The target is a Phage-Barnase-EndoU-ColicinE5/D-RelE like nuclease 4 domain-containing protein from Streptococcus.

Target sequence: MESLLLSSARNYKKLLSKTYQIILGRKGQQTTLNLTFSEEHFVHLAGIHKLRGLSLPTRSKHEIYNLILKKTISEKLLTRSNGFTDICGRLRILEILRESFSSPTLSVRFTKLYPIKGSKIRWEYLLEFTFDNKIGYLFLDRQRDSKEPNQYIPVSTFEKSTRDYTMNQVRYTVLEIIEIDHQTKQSTTLYSRPKK

Starting binder sequence: SIKEAIKILEAAEERVSKSFIIVYGAVVELEDYLEAYPGYYSEEVSEIIKELEKILQILNNIRIKLDDIIEELYEELAELQ

Folding the sequences together gives this model.
Amino acid sequence: MESLLLSSARNYKKLLSKTYQIILGRKGQQTTLNLTFSEEHFVHLAGIHKLRGLSLPTRSKHEIYNLILKKTISEKLLTRSNGFTDICGRLRILEILRESFSSPTLSVRFTKLYPIKGSKIRWEYLLEFTFDNKIGYLFLDRQRDSKEPNQYIPVSTFEKSTRDYTMNQVRYTVLEIIEIDHQTKQSTTLYSRPKK
Amino acid sequence: SIKEAIKILEAAEERVSKSFIIVYGAVVELEDYLEAYPGYYSEEVSEIIKELEKILQILNNIRIKLDDIIEELYEELAELQ
């Protein structure tokens, strides 16, 4: 009986060796986002950094992720924090994120003229998707240390609640999402927009 | 022409988007008021914020409809080639 924490970490690991090409359409033009995931991002995406009252063996996000995979940091340990229930939704999204790439609903580009009040998320594109009959968000920003302009990393993810992050943003149609294996270079189409 | 209709509708969408930003600014100011003066007209101001949020939803829906129509016109334009 695998915990949600461990299941999320193991499924997130499956993303690390892949590039996800998200092909967007708007006004007769295509935009391609090349999304990659890193070990050090798991802790922030899961919201583990928000848990208080824990004595973790390290503060390194990369090391925390690997200790979770090794079962040295367990779900039982994290449940000692009162905040653990607040991150379960994020853990669920990370557990099924690859599957969620088969059900995108919308993408939006952030307009610099309309910052959402109370949001500290810095992002350039947002991918909206369905999971468990709910709506989820994956926030993307440009990978600033990359020489290529279309390289993106995930910066936040969570279930849509009362705030609609897509309001008054530039809307894109998700045309295709393609998974490319770094080692084999094999591509797999995870989503193609139905033809009208 | 399809191109001129697109241009006109894009101008309309831009104005709707700007109106959204202006109304949102009012919501922010009223939320700041509630934070600064807890208890002073808090119930009345909260109801006004709820009404403004309904207006924001309407503006966003109008913008989405315009955007959908514009996208269909771009698709028609591509088929003429």

All structures and binding effects here are computed, and none has been tested by experiment.

Trial 1 mutates the binder's Arg63 to Tyr and Ala78 to Ile, both in helix 2. Our model estimates that the pair boosts binding. Arg63 places its positive charge near the target's Arg171. Tyr63 packs against that arginine instead and still hydrogen-bonds to the target's Gln169 backbone, though a hydrogen bond to neighboring Asn168 is lost. Ile78 reaches the target's Gly28, and the binder's Glu75 gains a salt bridge to Arg193. Less repulsion and more packing could both contribute, and both mutations are carried forward.

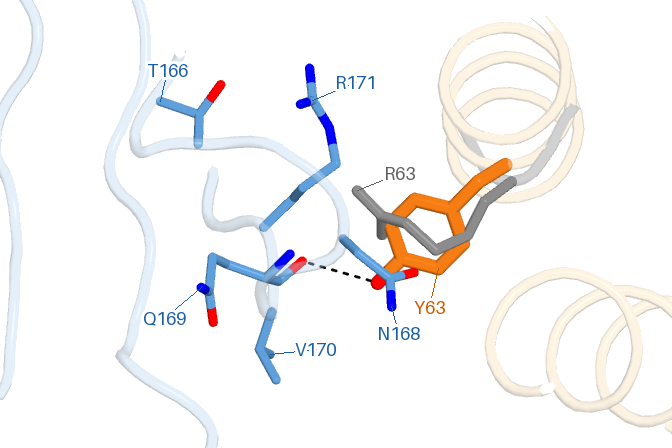
Arg63 to Tyr near Asn168, Gln169 and Arg171, with the old side chain gray, the new one orange and target residues blue. These views use one predicted model apiece and draw its polar contacts as dashes; a bond that most other predictions lack is treated as absent in the text.

Trial 2 changes Phe20 to Leu in helix 1 and Ile64 to His in helix 2. This variant is predicted to bind far less strongly than the best design so far. Phe20 normally rests on the target's Met167 and Asn168, and Ile64 on its Arg171. A smaller side chain at 20 and a more polar one at 64 may weaken that packing, but the model finds no reliable placement for the variant.

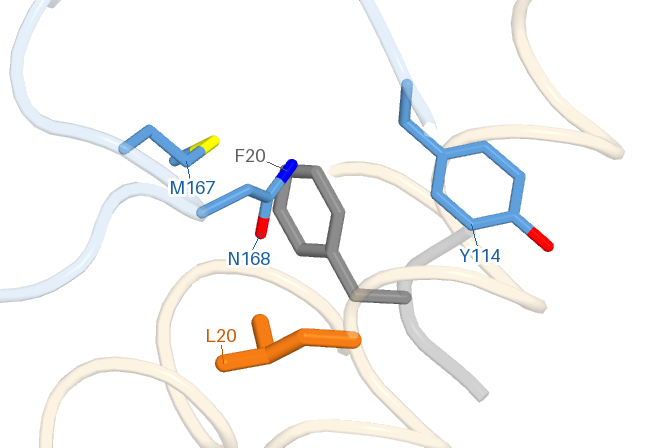
Phe20 to Leu beside the target's Tyr114, Met167 and Asn168.

Trial 3 combines Ser17 to Ala, Glu31 to Ala, Ile64 to Trp and Glu71 to Thr. The set is computed to be highly unfavorable to binding. The alanines cannot reproduce Ser17's side-chain hydrogen bond to the target's Asn168 or Glu31's salt bridge to its Lys117. Trp adds bulk by the target's Arg171, and Thr shortens the reach toward its Arg26 and Lys27. With the binding mode uncertain, no one mutation can be blamed.

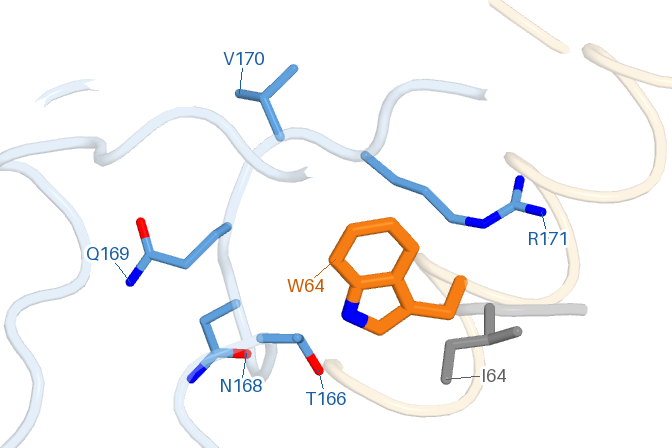
Ile64 to Trp near the target's Asn168, Gln169 and Arg171.

Trial 4 changes Glu10 to Leu and Glu71 to Arg. The model estimates that binding falls sharply. Both glutamates engage the target's Lys27, Glu10 by a salt bridge and Glu71 by packing and a hydrogen bond to its backbone. No convincing complex emerges, but removing two acids and adding a base probably suits this positive loop poorly.

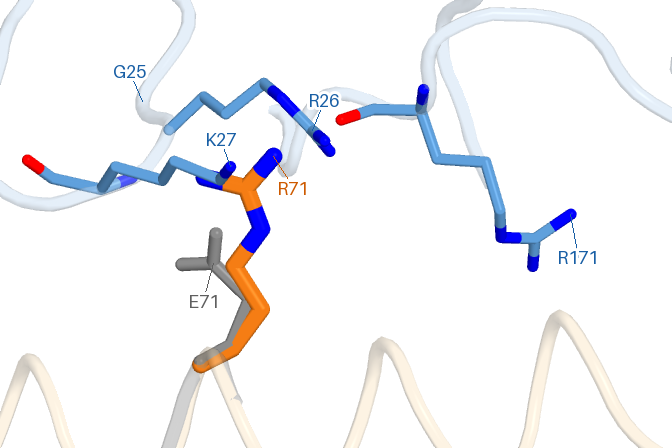
Glu71 to Arg, overlaid on the earlier design's pose, near the target's Arg26 and Lys27.

Trial 5 introduces Ser17 to Asn, Gln57 to Phe, Asn60 to Glu and Tyr63 to Asn. Predicted binding is far weaker than for the best design so far. Ser17, Asn60 and Tyr63 all touch the target's Asn168, with Asn60 bonding to its backbone, while Gln57 only grazes its Met167. The variant cannot be placed reliably, perhaps because so much changes around one loop.

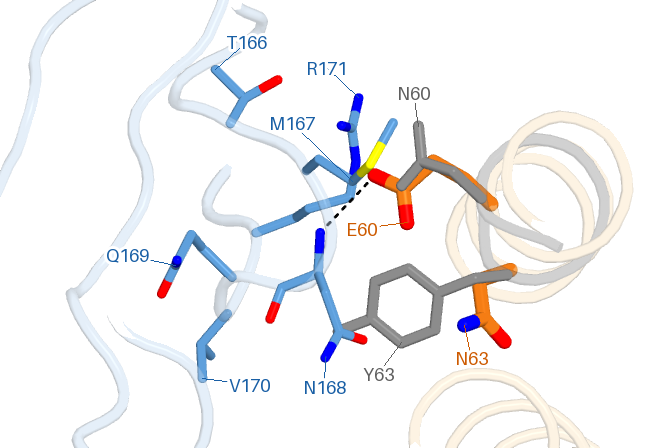
Asn60 to Glu and Tyr63 to Asn beside the target's Met167, Asn168 and Arg171.

Trial 6 makes Lys18 to Asn, Gly25 to Val, Tyr41 to Phe and Leu56 to Ile. In the model, these mutations favor binding. Val25 packs on the target's Pro115, where glycine offered no side chain, and Ile56 settles against its Met167, which leucine only brushed. The binder's Tyr24 also gains packing on Pro115, and Ser17 a hydrogen bond to the target's Lys112. In exchange, Tyr24's hydrogen bond and Val28's packing with the target's Lys117 are lost.

Positions 18 and 41 make no lasting target contact before or after, so better nonpolar packing is the likeliest explanation, though no mutation is tested alone. All four join the best design so far.

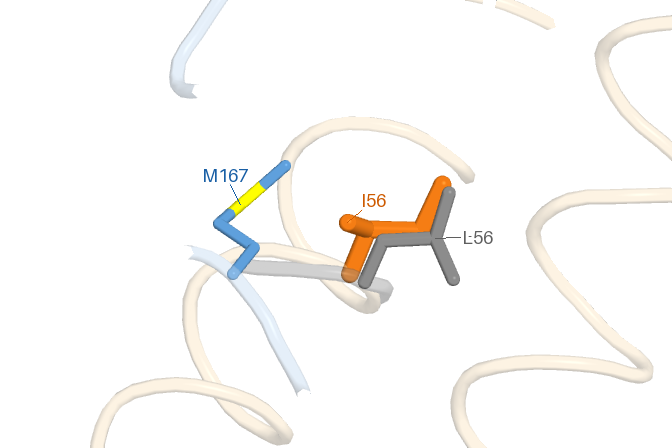
Leu56 to Ile beside the target's Met167.

Trial 7 changes Gln57 to Thr and Glu75 to Phe in helix 2. Our model estimates essentially no change in binding. Thr57 loses a faint contact with the target's Met167, and Phe75 gives up salt bridges to its Arg193 and Lys196. These bridges may add little, as is common for charge pairs exposed to water. Neither mutation is kept.

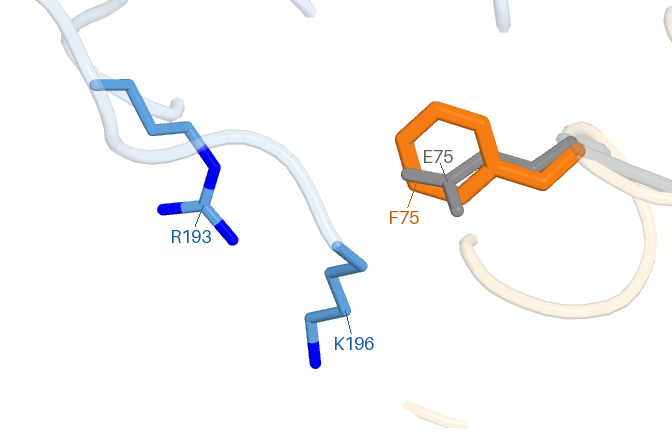
Glu75 to Phe near the target's Arg193 and Lys196.

Trial 8 combines Phe20 to Gln, Val28 to Thr, Tyr74 to Gln and Ile78 to Glu. The variant is expected to bind much less strongly than the best design so far. The original side chains pack on the target: Phe20 on Tyr114, Met167 and Asn168, Val28 on Pro115, Tyr74 on Lys27, and Ile78 on Gly28. Making all four more polar likely reduces the reward for burying them, although the model gives no dependable complex to inspect.

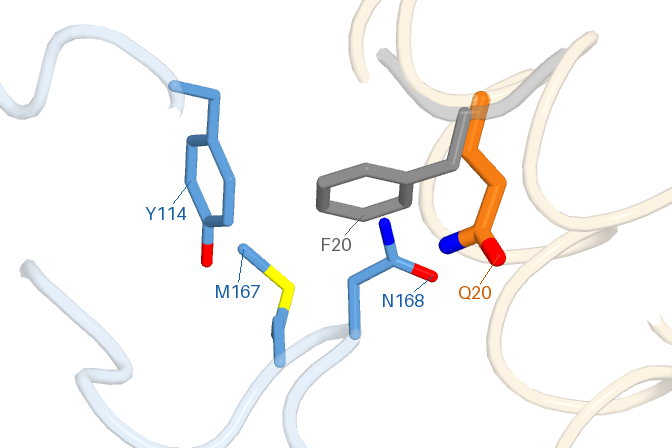
Phe20 to Gln, overlaid on the earlier design's pose, near the target's Tyr114, Met167 and Asn168.

Trial 9 introduces Glu10 to Asp, Ser17 to Leu, Ile21 to Gln and Glu35 to Asp in helix 1. Together they appear strongly unfavorable to predicted binding. Asp10 keeps the salt bridge to the target's Lys27, and Asp35 loses only a marginal contact. Leu17, however, loses the hydrogen bonds to the target's Lys112 and Asn168, and Gln21 merely skims its Tyr114, on which Ile21 packed. New salt bridges from the binder's Glu13 to the target's Arg26 and Lys27 do not make up the difference.

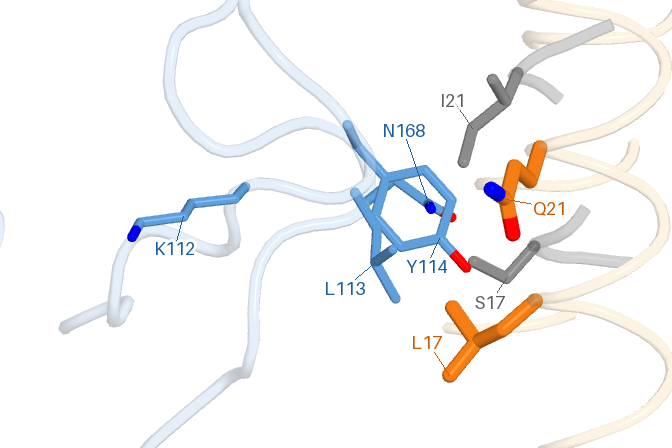
Ser17 to Leu and Ile21 to Gln near the target's Lys112, Tyr114 and Asn168.

Trial 10 changes Asn60 to Gln and Tyr74 to Thr. The model estimates that binding is greatly diminished. Gln keeps the amide but adds a carbon, which could misalign the hydrogen bond to the target's Asn168 backbone. Thr offers less surface than a ring for packing on the target's Lys27. Both ideas are tentative, since the variant's position is unresolved.

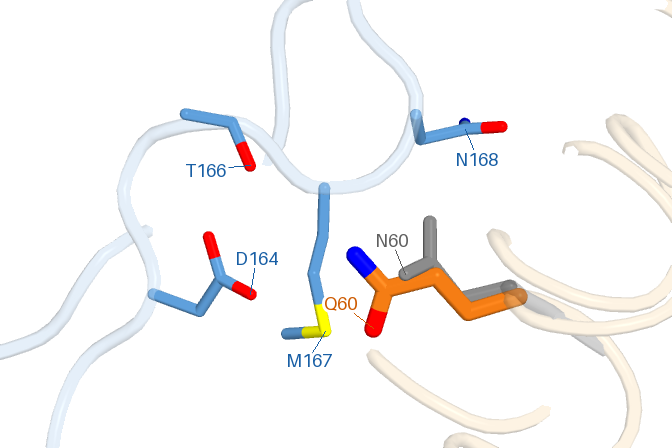
Asn60 to Gln, overlaid on the earlier design's pose, near the target's Met167 and Asn168.

Trial 11 makes Phe20 to Leu, Val25 to Ser, Glu71 to Ile and Glu75 to Ile. Computed binding is far below that of the best design so far. Leu20 keeps the target's Met167 and Asn168 but misses its Tyr114, and Ser25 hardly meets its Pro115. Ile71 loses the target's Lys27, Ile75 forms no salt bridges, and the binder's Asn60 loses its hydrogen bond. Given trial 7, position 75 is the least likely cause.

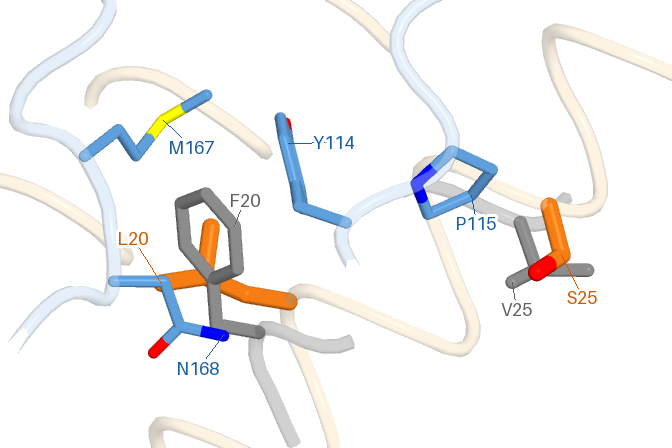
Phe20 to Leu and Val25 to Ser near the target's Tyr114, Pro115 and Met167.

Trial 12 changes Phe20 to Tyr and Tyr63 to Asn. The pair is predicted to be very unfavorable to binding. Tyr20 keeps an aromatic ring yet also loses the target's Tyr114, while Asn63 gives up all steady contact with the target. The binder's Ser17 loses some of its hydrogen bonding, and Ile56 leaves the target's Met167. Position 20 may need a close fit, but losing the ring at 63 could also explain the result.

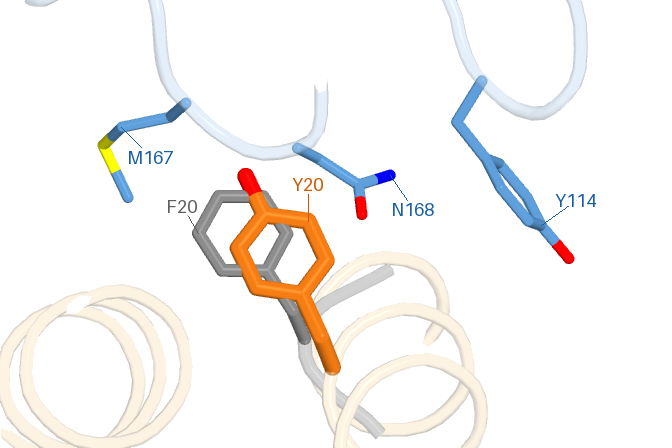
Phe20 to Tyr beside the target's Tyr114, Met167 and Asn168.

Trial 13 changes Glu10 to Gln and Glu71 to Tyr. Our model estimates a steep drop in binding and cannot settle on a bound arrangement. Unlike trial 4, this adds no positive charge, which suggests that losing the two acids beside the target's Lys27 may be costly in itself.

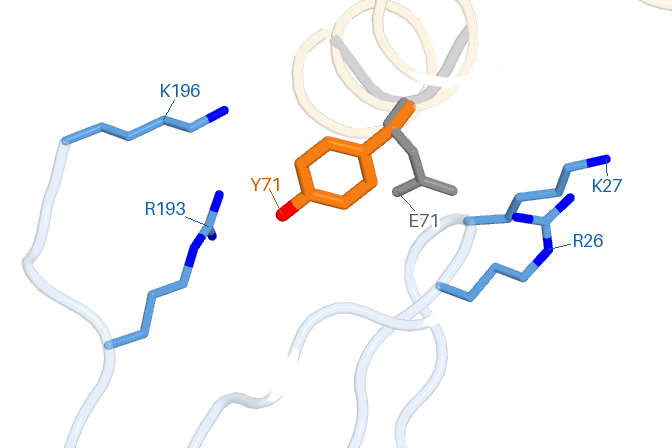
Glu71 to Tyr, overlaid on the earlier design's pose, near the target's Arg26 and Lys27.

Trial 14 combines Gln57 to Tyr, Asn60 to Arg, Glu75 to Gln and Ile78 to Leu. The variant is predicted to bind far more weakly than the best design so far. No trustworthy complex explains why. Ile to Leu is conservative, and trial 7 tolerates changes at 57 and 75, so suspicion falls on the long, charged Arg60 replacing a compact amide against the target's Met167 and Asn168.

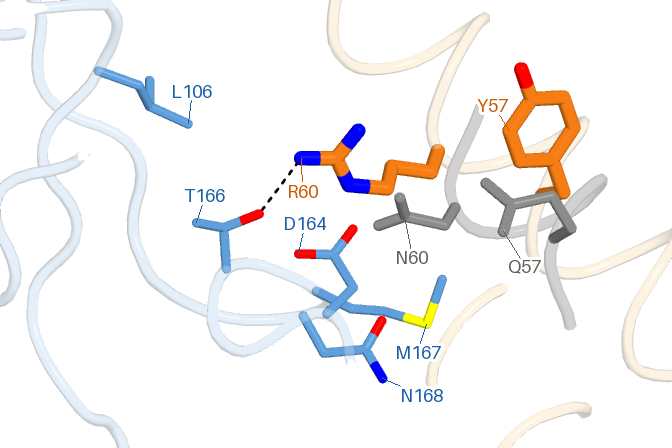
Asn60 to Arg and Gln57 to Tyr near the target's Asp164, Met167 and Asn168.

Trial 15 introduces Ile21 to Ala, Val25 to Lys, Val28 to Tyr and Lys65 to Glu. In the model, the set is unfavorable to binding. Ala21 only grazes the target's Tyr114, which the binder's Phe20 and Tyr24 also stop packing against, and Lys25 leaves the target's Pro115. Tyr28 gains packing and a hydrogen bond with the target's Lys117, apparently too little to compensate. Position 65 stays out of contact.

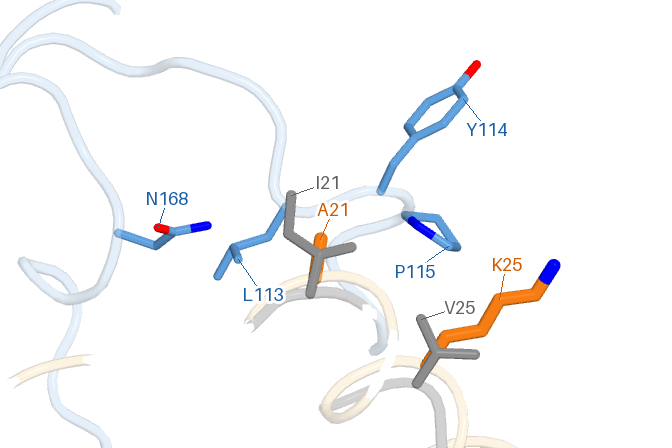
Ile21 to Ala and Val25 to Lys near the target's Tyr114 and Pro115.

Trial 16 makes Tyr24 to Phe, Gln57 to Phe, Asp67 to Ser and Ile70 to Thr. The model estimates that these diminish binding. Phe24 still packs on the target's Tyr114 and Pro115 but lacks the hydroxyl that bonds to the Pro115 backbone. Ser67 loses the salt bridge to the target's Arg26. Positions 57 and 70 touch the target lightly at most, so the lost polar contacts are the likelier cause.

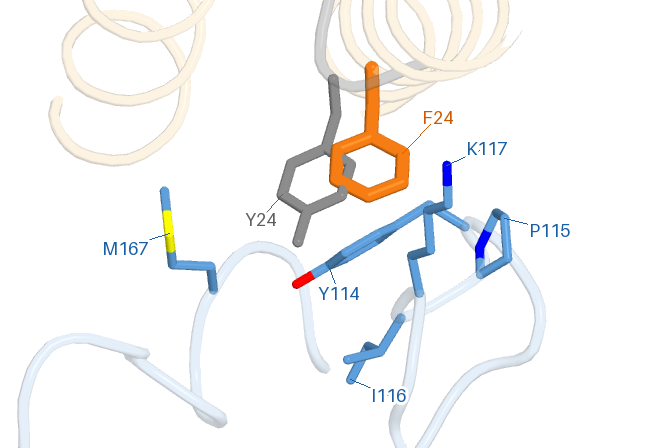
Tyr24 to Phe near the target's Tyr114 and Pro115.

The best design overall comes from trial 6 and retains the mutations of trial 1. It is predicted to bind far better than the start, with a confidently modeled interface.

Final binder sequence: SIKEAIKILEAAEERVSNSFIIVYVAVVELEDYLEAYPGYFSEEVSEIIKELEKIIQILNNIYIKLDDIIEELYEELIELQ

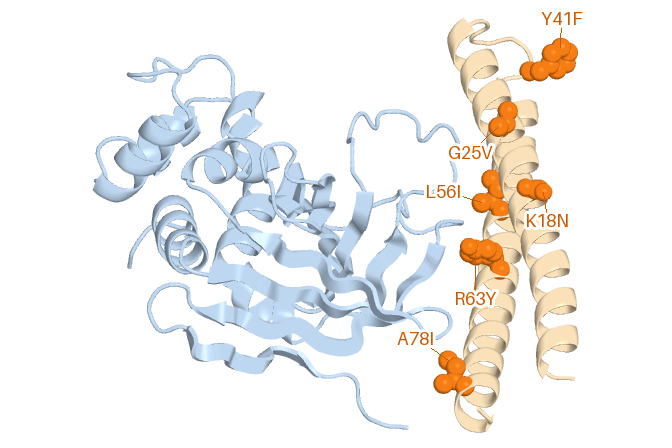
The final complex, with the target pale blue, the binder pale orange and side chains that differ from the start as orange spheres.

The predictions favor nonpolar packing on the target's Tyr114, Pro115 and Met167, supplied by the binder's Phe20, Ile21, Tyr24, Val25, Val28 and Ile56. The target's Asn168 suits the compact hydrogen-bonding partners Ser17 and Asn60, and its Arg171 suits the uncharged Tyr63 and Ile64. Around the target's Arg26, Lys27 and Gly28, the model prefers acids at binder positions 10, 67 and 71, with packing from Tyr74 and Ile78. Positions 57 and 75 look more forgiving.

Because every trial changes several residues, these preferences are inferences. They argue against replacing Phe20, lengthening residues 17 or 60, shrinking the packing side chains or making them polar, and removing the acids that face the target's Arg26 and Lys27.